Mutations in a nanobody modelled against a Bacillaceae DUF6171 protein

The target is a DUF6171 family protein from Bacillaceae.

Target sequence: MTCRTCQQKKSFTVEEAAALVADQLALEPVLAEEETVSARLAICSACPSLTADHTCAHCGCFVVFRASLPDKRCPYPDGDRWQRL

Starting nanobody, numbered sequentially along the chain: QVQLQESGGGLVQAGGSLRLSCAASGRTFLLYYSGWFRQAPGKEREFVATIETSGGSTYYTDSVKGRFTISRDNAKNTVYLQMNSLKPDDTAVYYCAASIFPGYRMDSEKDVAYWGQGTQVTVSS

Predicted starting complex, target first:
């Protein structure tokens, strides 16, 4: 299953979105280290592609979820914005 | 999931001080904002203070600036609200609040992902 659950067209409250992220992360065997997740999210907080729904416009995933996955890269078209970490 | 537990509420005379604590447990590394809201009887719950977990930036509602200080002990996953120069108008149930989302400063109730149970603060005149 890819990030297809990110295609749901519903407006989520912050509480609902947090529950979805928690459920998705519970299925992951390995999460990125706390320092890595924090650094990635600081970059996303300043990114023009962060949507009002807390997702990245380029992949449709909640940024908190994707940033927590050690194997994922930032999907920005002009280059991985997390690479400066 | 994240659980939030407040402590430190009580009765205090006007002009006094009180320190609230909020201990977080569970997946606390996801918390991007932590903070405090309060609700006086018959009023809407209102923003008091928030702190960004990673950068330490703090934000306060105008009525508490200079009197209240929010801080965080990352080793204990605990957020504090130091309340000085307390006024009867500060009487309320104080709620610990947290969010995992970086896009919005947590200064509105709609931005809160997790709430604590609340602790009563009563300031007598």
């Amino acid at each position: 299953m890819t990030c297809r659950t990110c295609q749901q067209k519903k407006s989520f409250t912050v509480e609902e979105a947090a529950a979805l992220v928690a459920d998705q992360l519970a299925l992951e065997p390995v999460l990125a280290e706390e320092e890595t997740v924090s650094a990635r999210l600081a970059i996303c907080s300043a990114c023009p592609s962060l949507t009002a729904d807390h997702t990245c416009a380029h992949c449709g995933c909640f940024v908190v979820f994707r940033a927590s996955l050690p194997d994922k890269r930032c999907p920005y078209p002009d280059g991985d914005r997390w690479q400066r970490l | 999931q994240v659980q939030l537990q407040e402590s430190g509420g009580g009765l205090v005379q006007a002009g006094g001080s009180l320190r609230l604590s909020c201990a977080a447990s569970g997946r606390t590394f996801l918390l991007y904002y932590s903070g405090w809201f309060r609700q006086a009887p018959g009023k809407e719950r209102e923003f008091v203070a928030t702190i960004e977990t990673s950068g330490g930036s703090t934000y306060y509602t105008d009525s508490v600036k200079g009197r209240f200080t929010i801080s965080r002990d990352n080793a204990k996953n605990t957020v504090y609200l130091q309340m000085n120069s307390l006024k009867p108008d500060d009487t309320a149930v104080y709620y610990c609040a947290a969010s995992i989302f970086p896009g919005y400063r947590m200064d509105s109730e709609k931005d809160v992902a997790y709430w604590g149970q609340g602790t009563q603060v009563t300031v007598s005149s």

All structures and changes in binding are computational predictions, and none has been confirmed by measurement.

1. The first design makes three mutations in the binder's CDR3: F101L, G103A and Y104F. Phe101 lies against the target's Val14, Ala17, Ala18, His54 and Val64, Gly103 grazes target Leu50, and Tyr104 meets target Ala52 and His54. With these mutations, predicted binding appears diminished, and the starting nanobody remains the incumbent. No reliable pose emerges. Leucine may fill the largely nonpolar site less well than a ring, but its effect cannot be separated from the others.

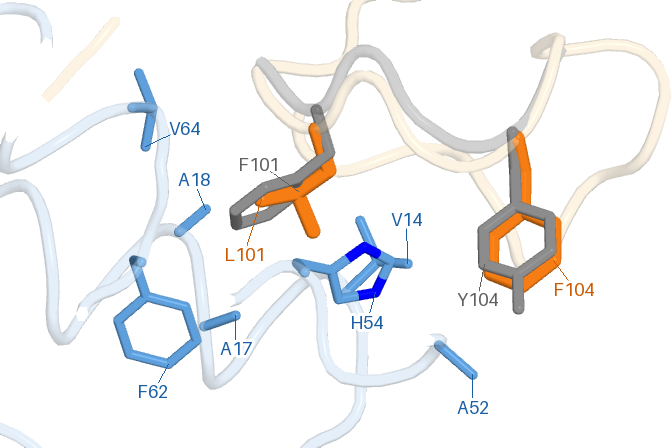
F101L and Y104F near target Val14, Ala18, Ala52, His54 and Val64, with old side chains gray, new ones orange and target residues blue. These views use one predicted model apiece and draw its polar contacts as dashes; only those that persist from model to model count as bonds in the text.

2. The next design combines F29W, F101R and D111G. Phe29, in CDR1, rests on the target's Leu31 and Glu34, Phe101 occupies its nonpolar site, and Asp111 brushes target Val14. Relative to the incumbent, the variant reduces predicted binding. Its placement is uncertain, though burying a charged arginine among valines and alanines would plausibly be costly.

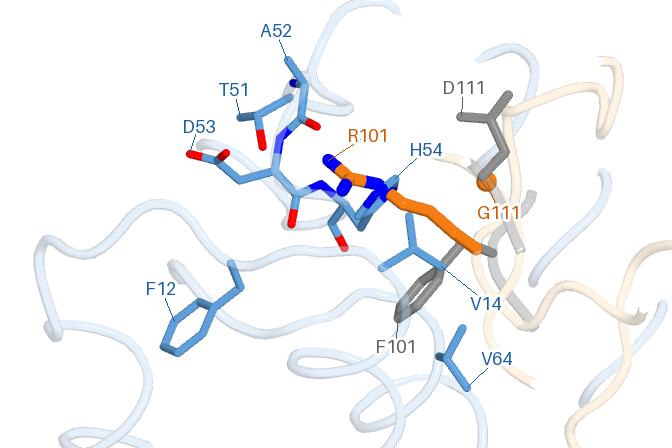
F101R and D111G, laid onto the earlier design's pose, near target Val14, His54 and Val64.

3. I100V, G103L and A113Y all alter CDR3. Ile100 contacts the target's Ala18, Val21 and Val64, while Gly103 skims target Leu50 and Ala113 skims target Val14, Glu15 and Ala18. In this variant the modelled interaction is weakened, and no dependable pose is found. Two very small residues become bulky at the edge of the interface, so crowding is one possible cause.

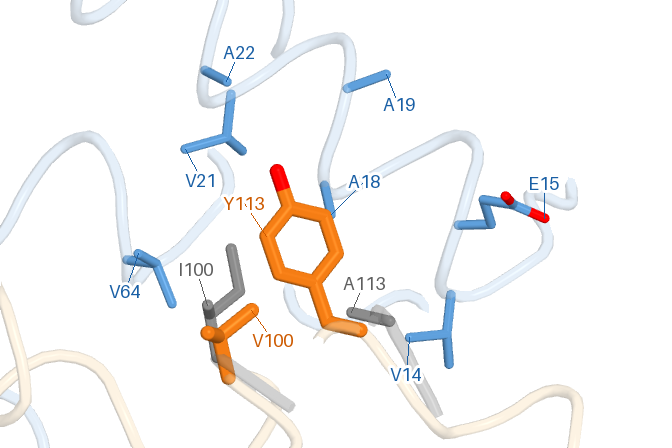
A113Y and I100V beside target Val14, Glu15, Ala18, Val21 and Val64.

4. R27G, F101R and A113S remove the CDR1 arginine that leans on target Leu25, replace the central ring, and add a hydroxyl near target Glu15. For predicted binding, the combination is detrimental. The complex is again poorly defined. Arg101 is shared with design 2, which makes it a suspect without isolating it.

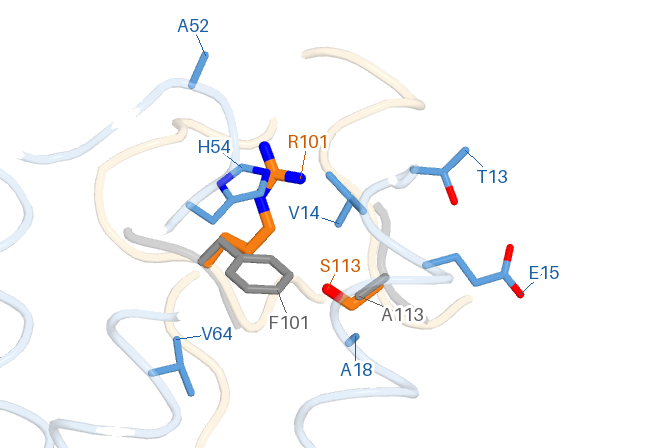
F101R and A113S, laid onto the earlier design's pose, near target Val14, Glu15, Ala18 and His54.

5. F29L, F101M and V112L exchange one hydrophobic residue for another at each position. Phe29 touches target Leu31 and Glu34, Phe101 reaches from target Val14 to Val64, and Val112 lightly meets target Val14 and Glu15. Incorporating these mutations is expected to reduce affinity. No trustworthy pose results, suggesting that side-chain shape matters as well as hydrophobicity.

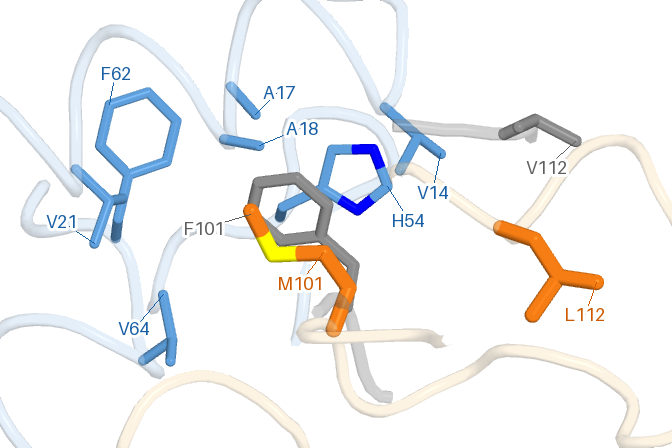
F101M and V112L near target Val14, Ala17, Ala18, His54 and Val64.

6. G103F, K110Y and D111G affect marginal CDR3 contacts, those of Gly103 with target Leu50 and of Lys110 and Asp111 with target Val14. The design is predicted to be a poorer binder than the incumbent, and its position on the target is unresolved. Designs 1 and 3 also replace Gly103, so the loop may need glycine's small size or flexibility, although each carries other mutations.

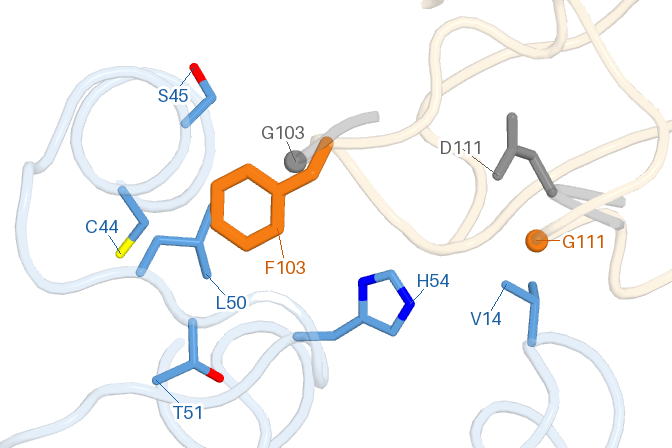
G103F and D111G, laid onto the earlier design's pose, near target Val14, Ser45 and Leu50.

7. F101Y alone adds a hydroxyl to the ring lying among the target's Val14, Ala17, Ala18, His54 and Val64. In its presence, predicted binding appears diminished. No credible pose is obtained, and here the loss belongs to a single mutation. The site probably lacks either room or a polar partner for the hydroxyl.

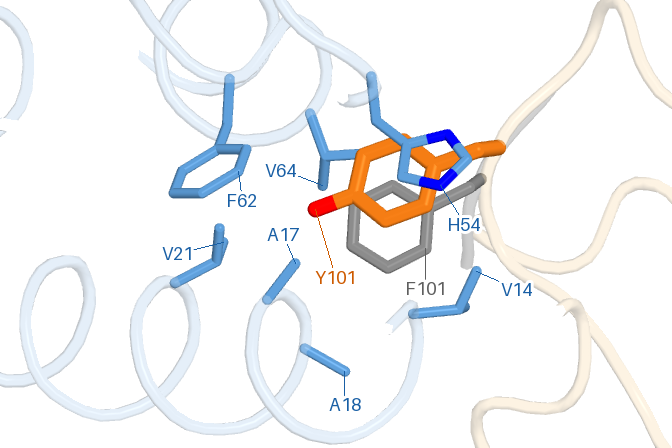
F101Y among target Val14, Ala17, Ala18, His54 and Val64.

8. S54Q, in CDR2, is combined with I100F and D111I. Ser54 just reaches target Ser38, Ile100 sits against target Ala18, Val21 and Val64, and Asp111 grazes target Val14. The variant lowers predicted binding relative to the incumbent and has no settled pose. A ring at position 100 may be too large beside the target's helix, but this remains conjecture.

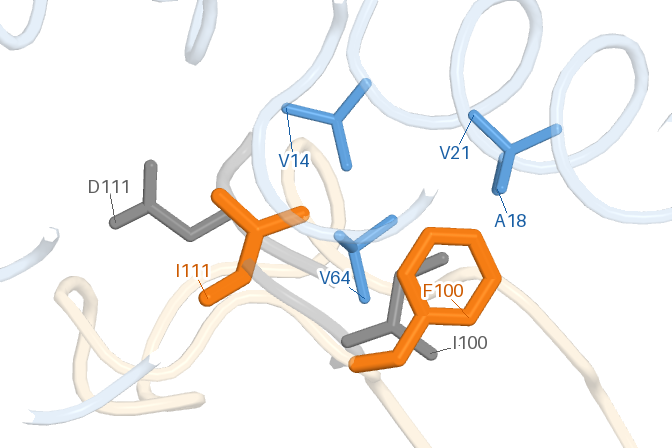
I100F and D111I near target Val14, Ala18, Val21 and Val64.

9. F29I, F101Q and Y104F replace the rings that contact target Leu31 and Glu34 and the Val14 site, and remove a hydroxyl near target Ala52 and His54. The modelled interaction is weakened, so the starting nanobody is still the incumbent. The pose is unreliable, but a polar glutamine seems a poor match for the surface that Phe101 covers.

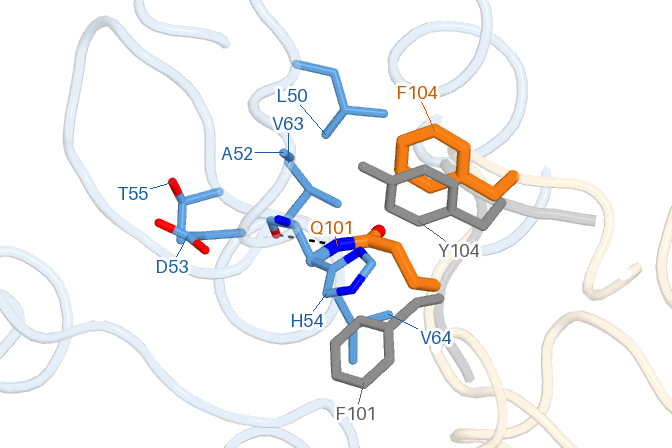
F101Q and Y104F near target Ala52, His54, Val63 and Val64.

10. This design introduces F29Y, L31I and G55D. Phe29 rests on target Leu31 and Glu34, whereas the binder's own Leu31 and Gly55 make no lasting contact. For predicted binding, the set is beneficial, and it becomes the incumbent. Tyr29 lies against target Glu34 and Val37 and forms a backbone hydrogen bond to target Ser38. Binder Leu30 shifts from target Leu25 to Val64, Tyr114 gains target Ala18, and Ile100 loses target Val21 and Val64. A reseating of CDR1 may explain the gain, to which Ile31 and Asp55 could contribute without touching the target.

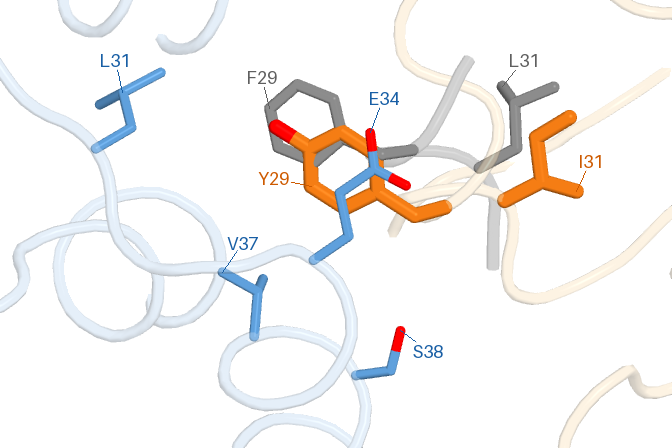
F29Y and L31I beside target Leu31, Glu34, Val37 and Ser38.

11. E52D, Y104T and R105I follow. Of the original residues, only Tyr104 steadily touches the target, at Ala52 and His54. Incorporating these mutations is expected to boost affinity, and all are carried forward. Thr104 only brushes target His54, while Asp52 and Ile105 make no persistent contact. The contacts do not explain the gain, but the ring at position 104 appears dispensable.

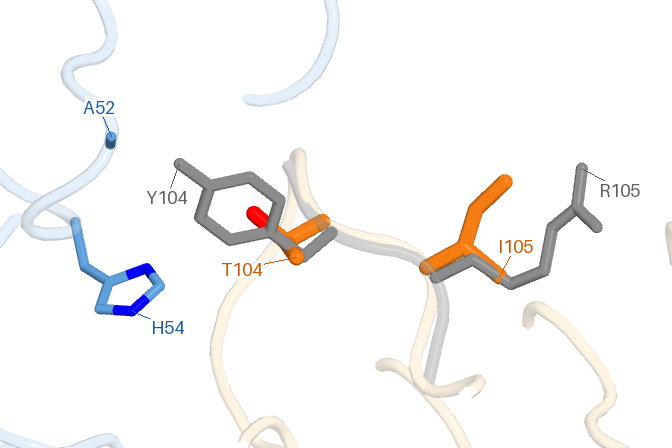
Y104T and R105I near target Ala52 and His54.

12. S99L enlarges a CDR3 residue that has no stable contact with the target. The design is predicted to be a poorer binder than the incumbent and is set aside. Leu99 makes only a glancing contact with target Val14, while binder Tyr32 trades its hydrogen bond to target Ser45 for one to the backbone of target Leu41. The added bulk may disturb the neighbouring loops while gaining little itself.

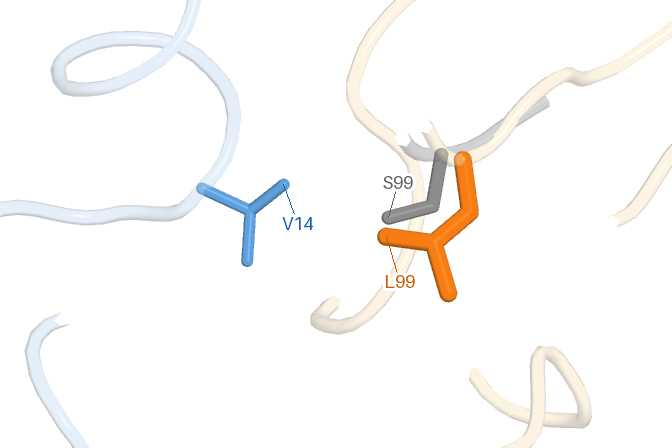
S99L near target Val14.

13. Y32Q replaces a CDR1 tyrosine that lies along the target's Leu41, Ala42 and Ser45 and hydrogen-bonds to Ser45. In its presence, predicted binding appears enhanced, and this design becomes the incumbent. Gln32 keeps only the Leu41 contact, and Phe101 loses a contact with target Val21, but the backbone of Gly103 now hydrogen-bonds to target Ser45. The slimmer side chain may let CDR3 settle against this helix.

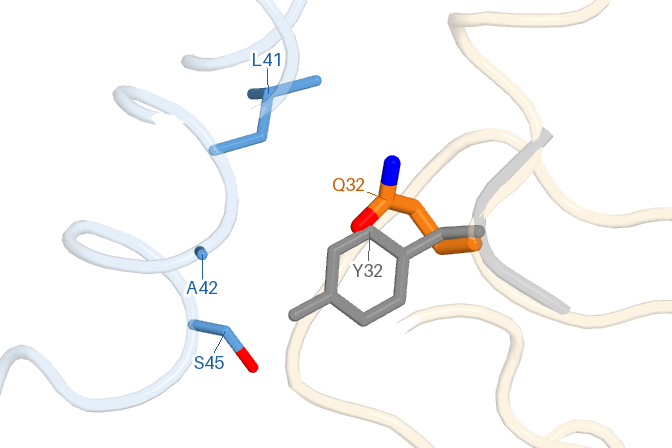
Y32Q beside target Leu41, Ala42 and Ser45.

14. Y29R, L30F and T104S are introduced together. Tyr29 contacts target Glu34 and Val37 and bonds to Ser38, Leu30 meets target Val64, and Thr104 skims target His54. Relative to the incumbent, the variant greatly reduces predicted binding. Arg29 keeps Glu34 and hydrogen-bonds to the backbone of target Ala32, but gives up Val37 and Ser38. Phe30 moves to target Leu25, Val37 and Ser68, and Ser104 loses touch with the target. The new contacts apparently cannot compensate for the altered seating of CDR1.

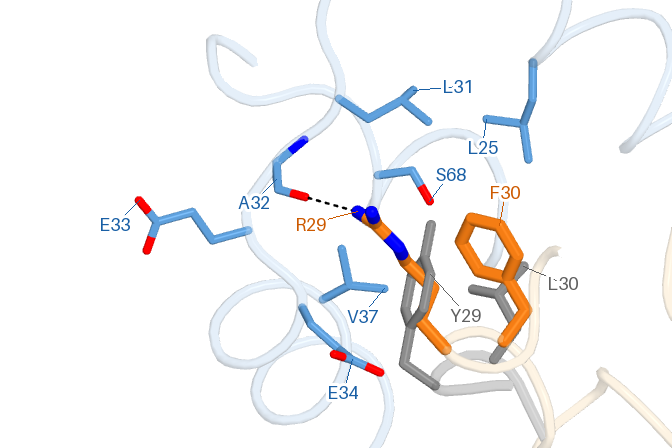
Y29R and L30F near target Leu25, Ala32, Glu34, Val37 and Ser68.

15. Y29H, K110M and Y114M alter the ring on target Glu34 and Val37, a light contact with target Val14, and the ring on target Ala18, respectively. The modelled interaction is essentially preserved, and the incumbent stands. His29 retains Glu34 and Val37 without the Ser38 bond, Met110 still grazes Val14, and Met114 leaves Ala18. Unless the effects cancel, neither lost contact seems essential, and a smaller ring can serve at position 29.

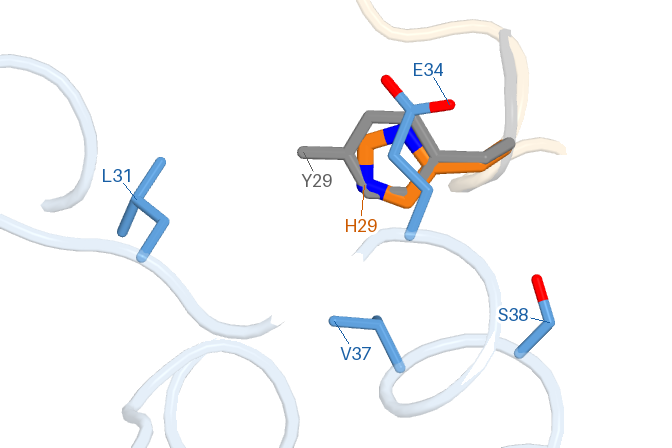
Y29H beside target Glu34, Val37 and Ser38.

16. R27N, Y29R and F101W replace the residues contacting target Leu25, the Glu34 to Ser38 stretch, and the Val14 site, respectively. For predicted binding, the combination is strongly detrimental, and it is discarded. No reliable pose remains. Tryptophan may overfill the site, and Arg29 recurs from design 14, but neither can be singled out.

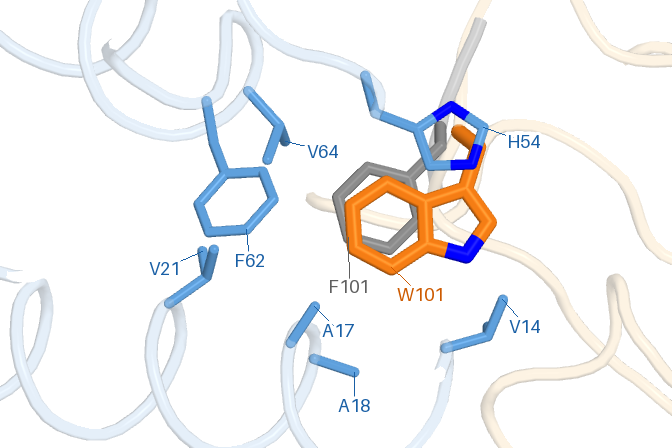
F101W among target Val14, Ala17, Ala18, His54 and Val64.

The best design overall is design 13, which carries F29Y, L31I, Y32Q, E52D, G55D, Y104T and R105I. It is predicted to bind far better than the starting nanobody, and its interface is modelled with confidence.

Final sequence: QVQLQESGGGLVQAGGSLRLSCAASGRTYLIQYSGWFRQAPGKEREFVATIDTSDGSTYYTDSVKGRFTISRDNAKNTVYLQMNSLKPDDTAVYYCAASIFPGTIMDSEKDVAYWGQGTQVTVSS

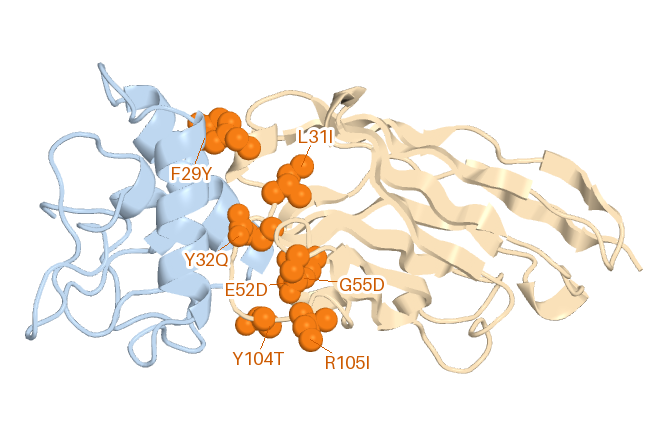
The final complex, with the target pale blue, the binder pale orange and side chains that differ from the start as orange spheres.

The predictions favor a binder whose CDR3 places phenylalanine at position 101, against the target's Val14, Ala17, Ala18, His54 and Val64. Every design replacing it fares worse, although only tyrosine is tested alone. Around it, Ile100 and Tyr114 cover target Ala18, Pro102 meets target Ser45 and Val63, Gly103 bonds through its backbone to Ser45, and framework Trp115 hydrogen-bonds to target Glu15.

In CDR1, the predictions favor tyrosine or perhaps histidine at position 29 against target Glu34 and Val37, and glutamine over tyrosine at position 32 against target Leu41. Leu30 and Arg27 are retained on target Val64 and Leu25. Leucine at position 99 is disfavored, as are designs with arginine at position 29 or any tested side chain at position 103, though the latter two are seen only alongside other mutations.